# Editing a nanobody against a thioredoxin-like protein

The target was a thioredoxin-like fold domain-containing protein from Candidatus Saccharibacteria: MRAVVIYKERSDHAREVDDYMRDYTRQTGKRLEVIDPDSRDGADFCRVYDVVEYPTILALSDDGQVLKQWRGRPLPVIGQVGYYG

The starting binder was a 124-residue nanobody: DVQLVESGGGLVQAGGSLRLSCAASGFTLSKSFMYWGRQAPGKGREWVSGIILGNRPLAYASSVKGRFTISRDNAKNTLYLQMNNLKPEDTALYYCARLELRFRSGRLRLIYHWGQGTQVTVSS

In silico complex, binder last:
Amino acid sequence: MRAVVIYKERSDHAREVDDYMRDYTRQTGKRLEVIDPDSRDGADFCRVYDVVEYPTILALSDDGQVLKQWRGRPLPVIGQVGYYG
Amino acid sequence: DVQLVESGGGLVQAGGSLRLSCAASGFTLSKSFMYWGRQAPGKGREWVSGIILGNRPLAYASSVKGRFTISRDNAKNTLYLQMNNLKPEDTALYYCARLELRFRSGRLRLIYHWGQGTQVTVSS
């Protein structure tokens, strides 16, 4: 399992997400994987996964199935996301 | 060996319909991210539609929404694209693809396995 965050680094929400990721690593010892929706691969990912709101956090299985989704704000409690990885 | 073989293309008049098929071998289609893309002459590849595990609805390209329907038959390990109300601008080489997600150094990379494609030509 892995947890990913989809957000725009040049946005009003970027500072909040950056702080969240830092706190996530501090509390869990793990890193959230980052998807930039404006990158080539990130745009394709968002199209395939129907990600239309930012920030979005997805919990994914090893084969890429969505196990849990948190759309938009507020960002979820870190422990909820840390359960997935 | 991963293989994807598209079929069902052809010449059709505007307003007509075609059903494209993508026969998969070497992997289980229902456990993979699958999609249809197309490439018109002299243009880049365009994503058309995709389907993921559990048959969750995926977005269609705006140019085909309401006209095209993606589906699969797990027993036949085959992906389909039903194309209705075809327009000349739908003329392209249509190909199916298997998508693999990789994360390298915390960043997403998509790995694509393509079929050879099937030609669709829509006359006005």
């Amino acid at each position: 399992m892995r947890a990913v965050v989809i957000y725009k680094e040049r946005s009003d929400h970027a500072r909040e997400v950056d702080d969240y990721m830092r706190d996530y690593t501090r509390q869990t010892g793990k890193r959230l994987e980052v998807i930039d929706p404006d990158s080539r691969d990130g745009a394709d990912f968002c199209r395939v996964y129907d990600v239309v709101e930012y920030p979005t956090i997805l919990a994914l299985s090893d084969d890429g199935q969505v196990l849990k989704q948190w759309r938009g704000r507020p960002l979820p409690v870190i422990g909820q996301v840390g359960y997935y990885g | 060996d991963v293989q994807l073989v598209e079929s069902g293309g052809g010449l059709v008049q505007a307003g007509g319909s075609l059903r494209l098929s993508c026969a998969a071998s070497g992997f289980t289609l229902s456990k993979s991210f699958m999609y249809w893309g197309r490439q018109a002459p002299g243009k880049g590849r365009e994503w058309v539609s995709g389907i993921i595990l559990g048959n969750r609805p995926l977005a269609y390209a705006s140019s085909v929404k309401g006209r095209f329907t993606i589906s699969r038959d797990n027993a036949k390990n085959t992906l389909y694209l039903q194309m209705n109300n075809l327009k000349p601008e739908d003329t392209a080489l249509y190909y199916c693809a298997r998508l693999e997600l990789r994360f390298r150094s915390g960043r997403l990379r998509l790995i694509y396995h393509w079929g050879q494609g099937t030609q669709v030509t829509v006359s006005s």

The site combined a target helix bearing acidic Asp41 and Asp44 and hydrophobic Phe45, Val48 and Tyr49, strands carrying Arg2, Val4 and Glu33 through Ile35, and a loop around Gln65. The nanobody's CDR3 loop spanned the strands and helix. Numbering is sequential along each chain and follows no antibody scheme.

All structures and binding outcomes here were computed, not measured.

## Phe103Trp and Tyr112Lys

Each mutant was compared with the reference, the best design so far. The first changed phenylalanine 103 to tryptophan and tyrosine 112 to lysine. Phe103 had rested on target Arg2, Val4, Glu33 and Ile35, while Tyr112 hydrogen-bonded to target Asp44.

Per the model, binding moved downward. Trp103 traded target Ile35 for Leu60, Lys112 formed a salt bridge with Asp44, and binder Gly106 lost its backbone hydrogen bond to target Val34. The larger ring may have displaced CDR3.

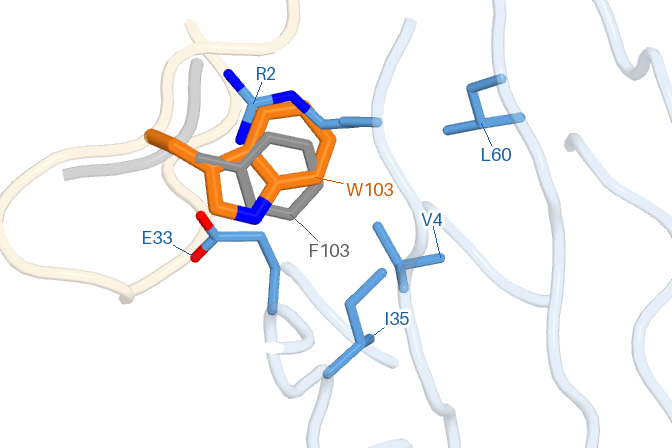
Phe103Trp, old side chain gray and new orange, with target Arg2, Val4, Glu33, Ile35 and Leu60 in blue. Throughout, dashed lines are the polar contacts of just the one model drawn; a bond that most other predictions lack is treated as absent in the text.

## Leu53Asp, Arg107Ser and Leu108Ile

Next came leucine 53 to aspartate, arginine 107 to serine and leucine 108 to isoleucine. On the target, Leu53 had touched Gln65, Arg107 had grazed Glu33 and Val34, and Leu108 had covered Ile35, Asp41 and Phe45.

The complex was predicted to form less readily. No reliable pose emerged, leaving the cause unclear.

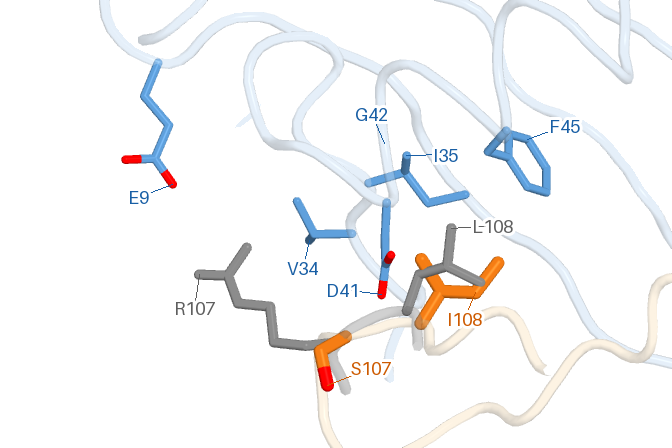
Leu108Ile and Arg107Ser with target Val34, Ile35, Asp41 and Phe45.

## Leu53Asn and Phe103Asn

This mutant changed leucine 53 to asparagine, beside target Gln65, and phenylalanine 103 to asparagine, over the target's strands.

According to the model, binding decreased sharply. The binder could not be placed with confidence, but a small polar amide would plausibly cover target Val4 and Ile35 poorly.

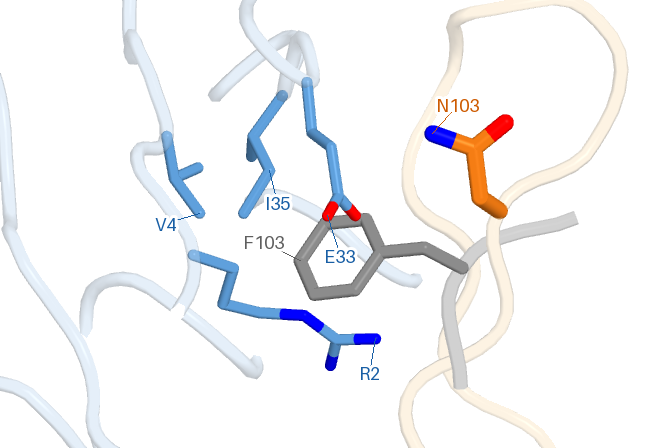
Phe103Asn with target Arg2, Val4, Glu33 and Ile35.

## Leu53Pro and Leu99Met

Leucine 53 to proline was paired with leucine 99 to methionine. Leu53 had leaned on target Gln65, and Leu99 had only brushed target Val48.

This mutant performed better in the prediction and became the reference. Pro53 kept the Gln65 contact, while Met99 had no steady partner. Binder Ile52 and Pro57 gained contact with target Tyr49 as binder Leu101 lost it. Proline's restricted backbone may have settled CDR2, though neither edit was tested alone.

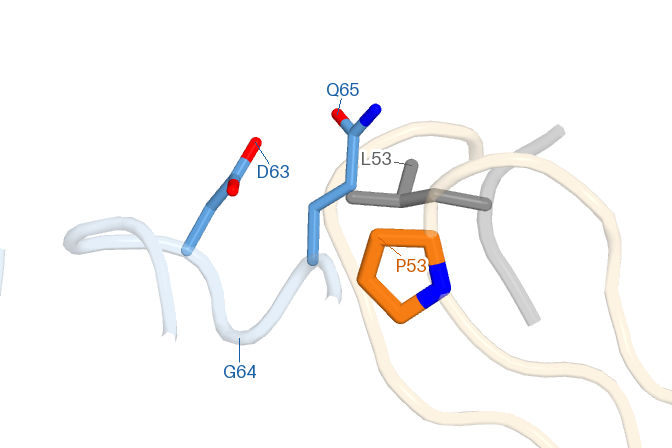
Leu53Pro with target Asp63, Gly64 and Gln65.

## Phe103Leu and Tyr112His

Phenylalanine 103 to leucine altered the ring on the target's strands, and tyrosine 112 to histidine altered the partner of target Asp44.

The binder ended up with much weaker predicted binding and no dependable pose. Leucine is hydrophobic too, so the flat ring's shape may have mattered, although His112 could share the blame.

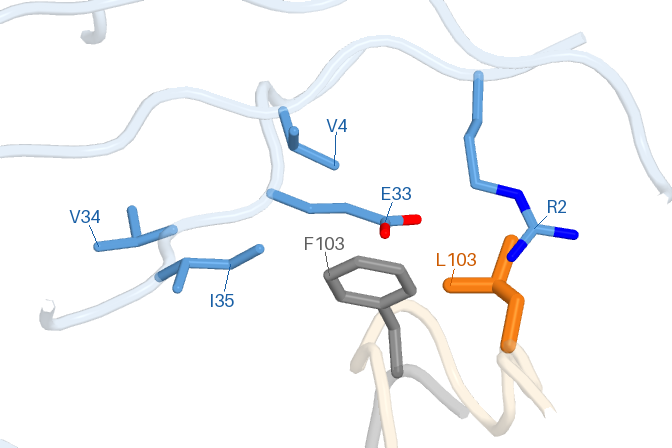
Phe103Leu with target Arg2, Val4, Glu33 and Ile35.

## Ile52Thr, Pro57Val and Leu110Ile

The edits were isoleucine 52 to threonine, proline 57 to valine and leucine 110 to isoleucine. Ile52 had touched target Tyr49, and Pro57 target Tyr49 and Asp50. Leu110 had pressed on target Asp41 and hydrogen-bonded to it through the backbone.

These edits likely left modelled complex formation about the same, and the reference stayed. Both CDR2 positions let go of Tyr49, but binder Leu101 regained it, perhaps compensating. Ile110 preserved leucine's interactions.

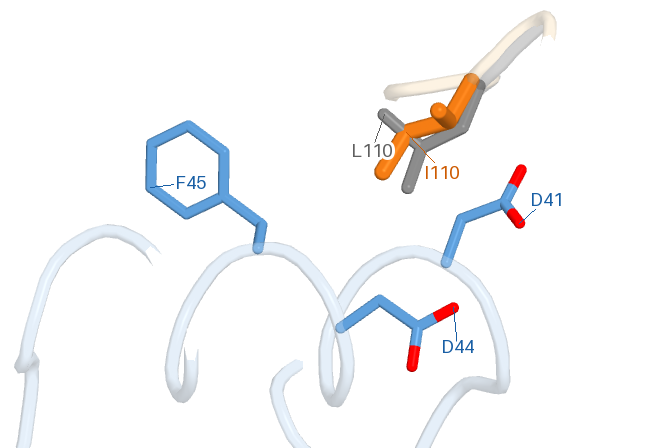
Leu110Ile with target Asp41, Asp44 and Phe45.

## Leu101Val and Phe103Lys

Leucine 101 to valine came with phenylalanine 103 to lysine. The old residues had covered target Phe45 and the target's strands, respectively.

Per the model, binding fell far below the reference, and the pose was uncertain. Lysine may have been unwelcome near target Arg2 and Val4, and valine may have been too short for Phe45.

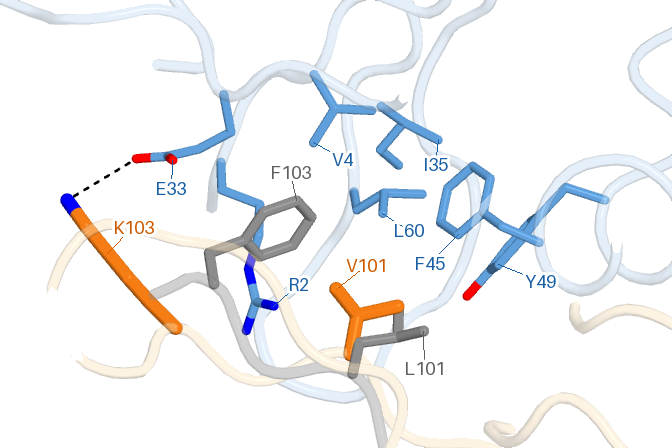
Phe103Lys and Leu101Val with target Arg2, Val4, Glu33 and Phe45.

## Met99Arg and Leu110Phe

This mutant changed methionine 99 to arginine and leucine 110 to phenylalanine. Met99 had lacked a steady contact, while Leu110 held target Asp41.

The modelled complex formed far less readily. Phe110 retained Asp41 and Arg99 merely grazed target Asp44, but binder Leu101 lost target Phe45 and binder Tyr112 lost its bond to Asp44. The larger side chains probably crowded their neighbours.

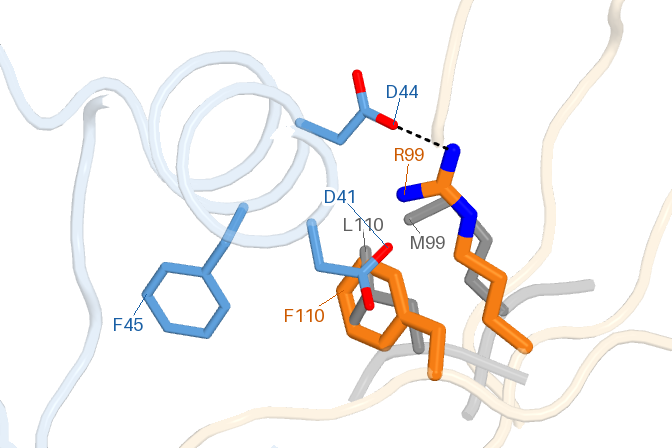
Leu110Phe and Met99Arg with target Asp41, Asp44 and Phe45.

## Phe33Ala and Tyr112Lys

Next were phenylalanine 33 to alanine, in CDR1, and tyrosine 112 to lysine. Phe33 had sat against target Val48, and Tyr112 had bonded to target Asp44.

According to the model, binding increased greatly, making this the reference. Lys112 formed a salt bridge with Asp44, despite lying near the like charge of target Arg40. Ala33 made little contact, but binder Tyr35 and Met99 reached Val48 and binder Arg56 reached target Val66, while binder Pro57 left target Tyr49. Since Lys112 had also appeared in a losing mutant, removing the ring may have helped by letting neighbours approach, though that edit was not isolated.

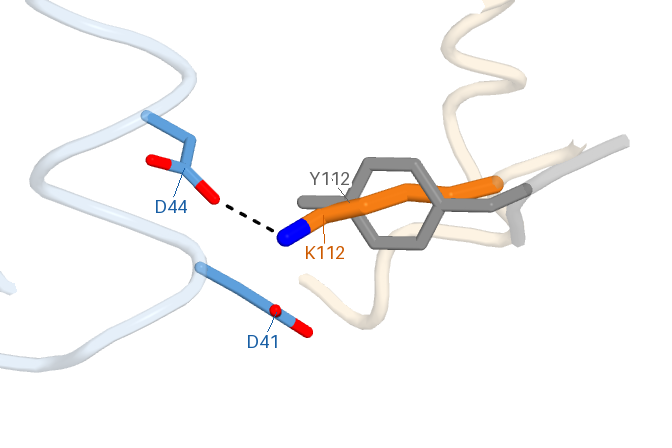
Tyr112Lys with target Asp41 and Asp44.

## Lys31Arg, Phe103Pro and Ser105Leu

This mutant combined lysine 31 to arginine, phenylalanine 103 to proline and serine 105 to leucine. On the target, Lys31 had touched Asp63, Phe103 had covered the strands, and Ser105 had skimmed Arg31.

It was predicted to perform far worse than the reference. The binder's new Arg31 made a salt bridge with Asp63, but Pro103 touched only target Glu33, and binder Leu110 lost its backbone bond to target Asp41. Disturbing CDR3 apparently outweighed the new charge pair.

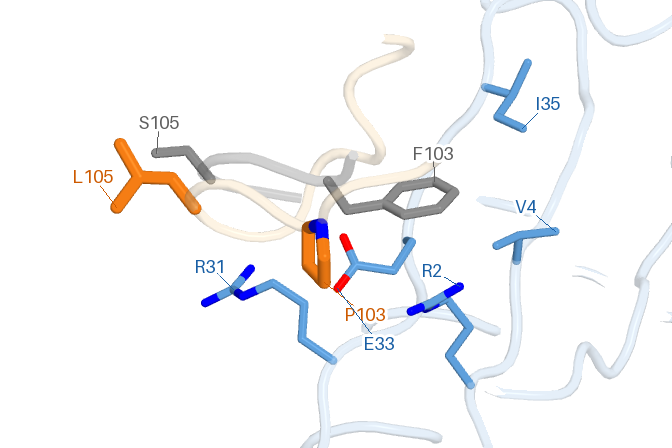
Phe103Pro and Ser105Leu with target Val4, Arg31, Glu33 and Ile35.

## Leu101Trp and Phe103Asn

Leucine 101 to tryptophan accompanied phenylalanine 103 to asparagine. Leu101 had contacted target Phe45 and Tyr49, and Phe103 the strands.

Predicted binding ended up much worse. Trp101 reached target Ile35 and Phe45, but Asn103 held nothing steadily, and binder Gly106 and Leu108 lost their backbone bonds to target Val34. A nearby ring seemingly could not replace the one at 103.

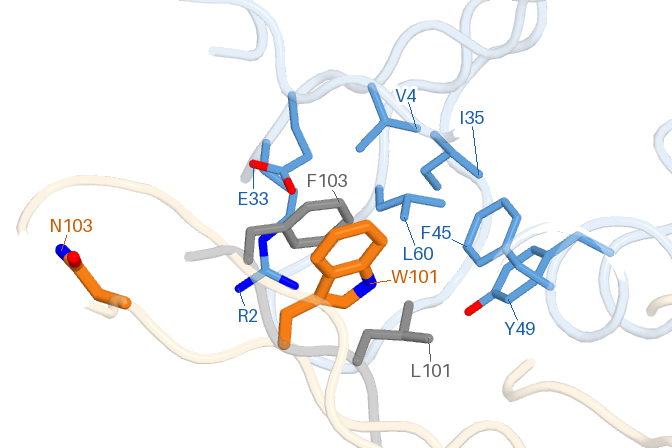
Leu101Trp and Phe103Asn with target Val4, Ile35, Phe45 and Tyr49.

## Gly50Leu and Leu108Asn

The edits were glycine 50 to leucine and leucine 108 to asparagine. Gly50 had grazed target Val48, while Leu108 bonded to target Val34 and lay against Ile35, Asp41 and Phe45.

The pair was expected to strongly disfavor complex formation. Without a trustworthy pose, crowding at 50 and lost hydrophobic contact at 108 remained guesses.

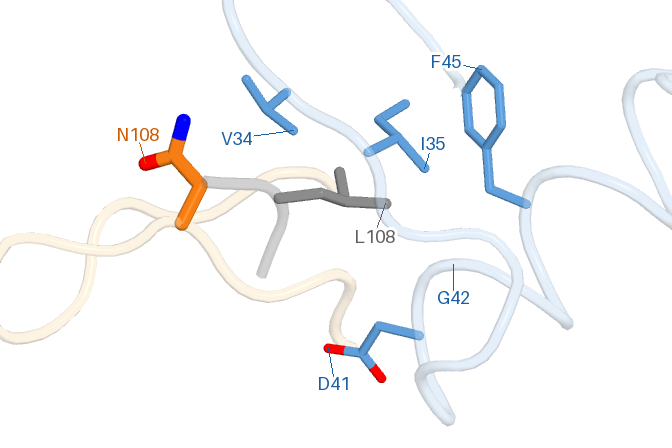
Leu108Asn, laid onto the earlier design's pose, with target Val34, Ile35, Asp41 and Phe45.

## Gly50Arg, Ile51Ala and Gly54His

In CDR2, this mutant changed glycine 50 to arginine, isoleucine 51 to alanine and glycine 54 to histidine. The first two had brushed target Val48, and the third target Gln65.

Per the model, binding moved steeply downward. Arg50 packed against Val48 and bonded to its backbone, while Ala51 and His54 had no lasting contacts. Binder Lys31 and Pro53 lost target Asp63 and Gly64, respectively, suggesting that added bulk shifted the binder off that loop.

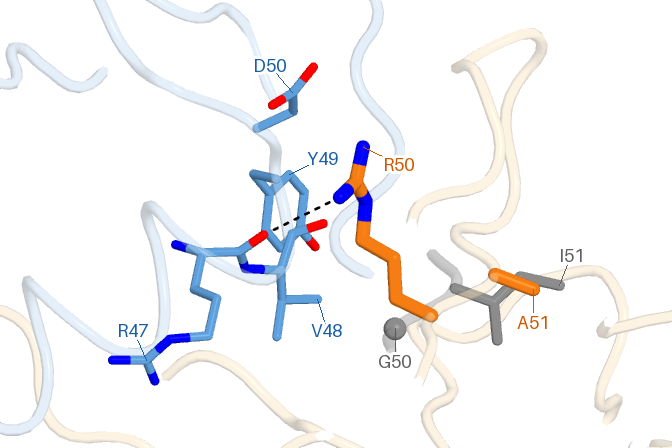
Gly50Arg and Ile51Ala with target Arg47, Val48, Tyr49 and Asp50.

## Pro53Met and Leu110Arg

Proline 53 to methionine came with leucine 110 to arginine. Pro53 had rested on target Gly64 and Gln65, and Leu110 on target Asp41.

The computed complex formed much less readily, with no convincing pose. Despite the nearby target acids, arginine may have been too large, or CDR2 may have missed proline's rigidity.

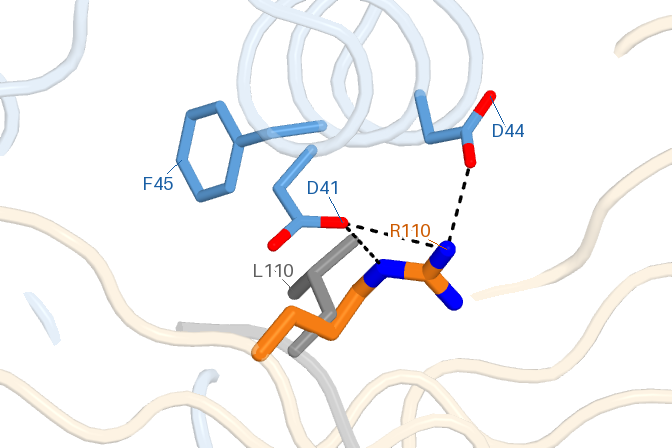
Leu110Arg with target Asp41, Asp44 and Phe45.

## Tyr35Trp, Ile52Trp and Arg109Val

Here the edits were tyrosine 35 to tryptophan, isoleucine 52 to tryptophan and arginine 109 to valine. On the target, Tyr35 had touched Val48, Ile52 had covered Val48 and Tyr49, and Arg109 had skimmed Asp41.

According to the model, binding decreased greatly. Trp52 added a hydrogen bond to Val48's backbone, but Trp35 scarcely reached that residue, and contacts with target Asp63 and Gly64 disappeared. The big rings probably prevented a close fit.

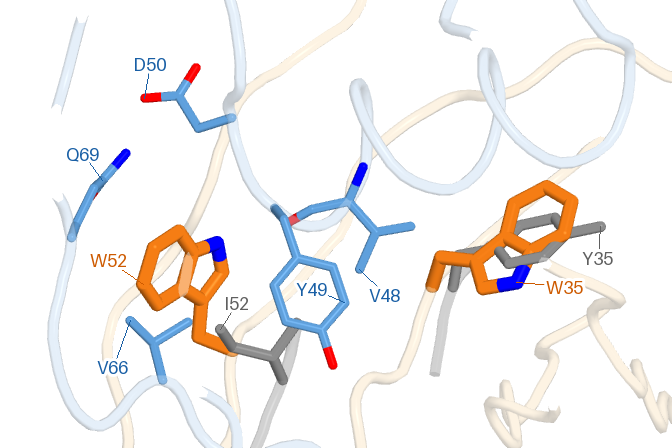
Ile52Trp and Tyr35Trp with target Val48, Tyr49 and Val66.

## Leu101Ile, Leu110Ser and Lys112Tyr

This mutant changed leucine 101 to isoleucine, leucine 110 to serine and lysine 112 to tyrosine. Their target partners had been Phe45 and Tyr49 for Leu101, Asp41 for Leu110, and Asp44 for Lys112.

It performed better in the model and became the reference. Ile101 kept both aromatic partners, Ser110 kept the backbone bond, and Tyr112 hydrogen-bonded to both aspartates. Binder Met99 gained Phe45. Serine may have made room for tyrosine, and removing the positive charge near target Arg40 may also have helped.

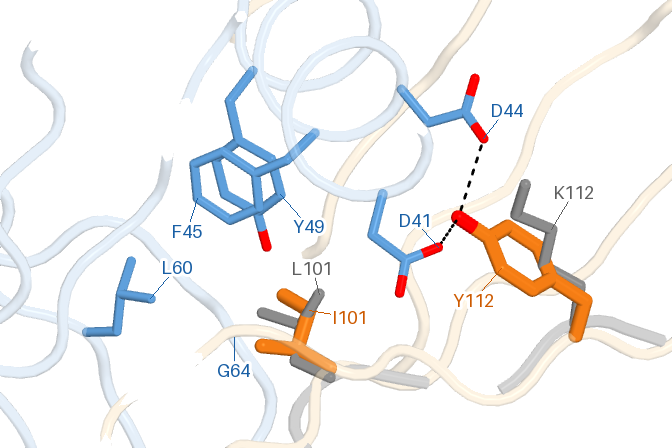
Leu101Ile and Lys112Tyr with target Asp41, Asp44, Phe45 and Tyr49.

## Tyr35Leu and Gly106Glu

Tyrosine 35 to leucine was paired with glycine 106 to glutamate. Tyr35 had touched target Val48, and Gly106 had bonded to the backbone of target Val34.

The binder ended up with weaker predicted binding. Both interactions survived, Glu106 reached target Arg31, and binder Ala59 met Val48. However, binder Trp47, Met99 and Tyr112 lost target Val48, Phe45 and Asp41, respectively, hinting at a shift along the helix.

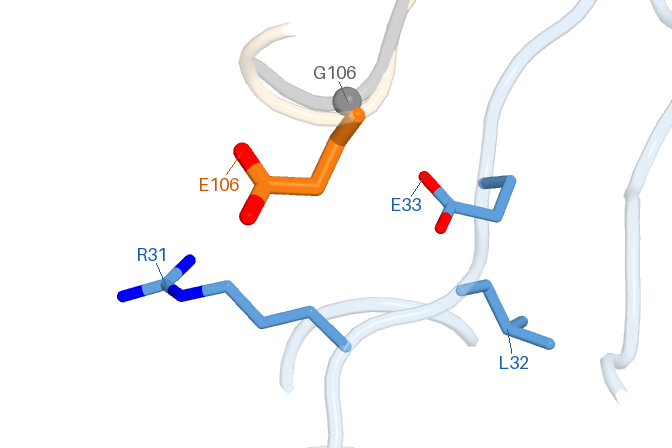
Gly106Glu with target Arg31, Leu32 and Glu33.

## Arg109Lys and Ser110Thr

The edits were arginine 109 to lysine and serine 110 to threonine. Arg109 had grazed target Asp41, to which Ser110's backbone was bonded.

In the model, these edits likely disfavored complex formation. Lys109 stayed peripheral and Thr110 added packing against Asp41, while binder Met99 lost target Phe45. These small changes did not clearly explain the result.

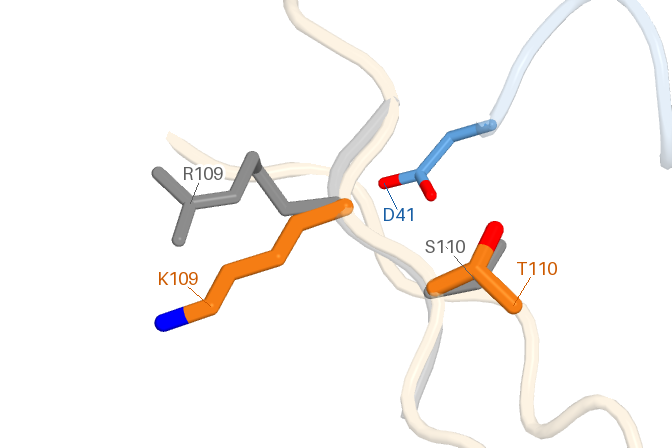
Ser110Thr and Arg109Lys with target Asp41.

## The final design

The best design carried phenylalanine 33 to alanine, leucine 53 to proline, leucine 99 to methionine, leucine 101 to isoleucine and leucine 110 to serine. It was predicted to bind far better than the start, with a confidently modelled interface.

Its sequence was: DVQLVESGGGLVQAGGSLRLSCAASGFTLSKSAMYWGRQAPGKGREWVSGIIPGNRPLAYASSVKGRFTISRDNAKNTLYLQMNNLKPEDTALYYCARMEIRFRSGRLRSIYHWGQGTQVTVSS

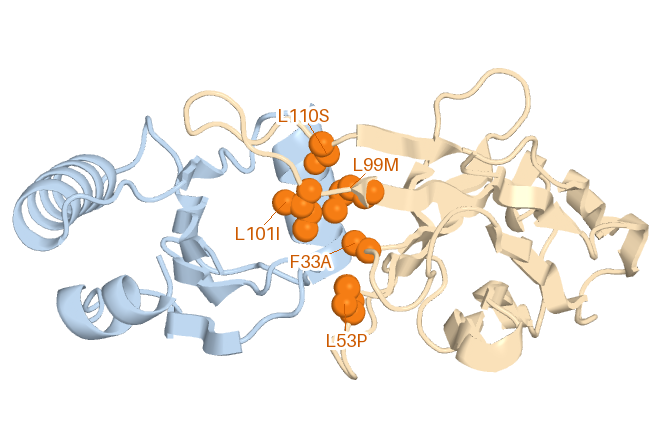
The final complex, target pale blue and binder pale orange, with side chains that differ from the start as orange spheres.

## What this target wants

On the target's strands, the predictions favored binder Phe103 and Leu108, with Gly106's backbone bonded to target Val34. Every mutant replacing Phe103 or Leu108 fared worse, although each carried other edits too.

On the helix, they favored medium-sized hydrophobic residues, binder Met99 and Ile101, against target Phe45, with binder Tyr35, Trp47 and Ile52 around target Val48. Target Asp41 and Asp44 were served by hydrogen bonds from binder Tyr112, with Ser110's backbone also holding Asp41. The preferred binder kept positions 33 and 50 small and set Lys31 and Pro53 against the target's loop.

The predictions disfavored mutants adding bulk at binder positions 35, 50, 52 or 110, and a new salt bridge or hydrogen bond did not rescue those that loosened CDR3 or pulled away from the target's loop.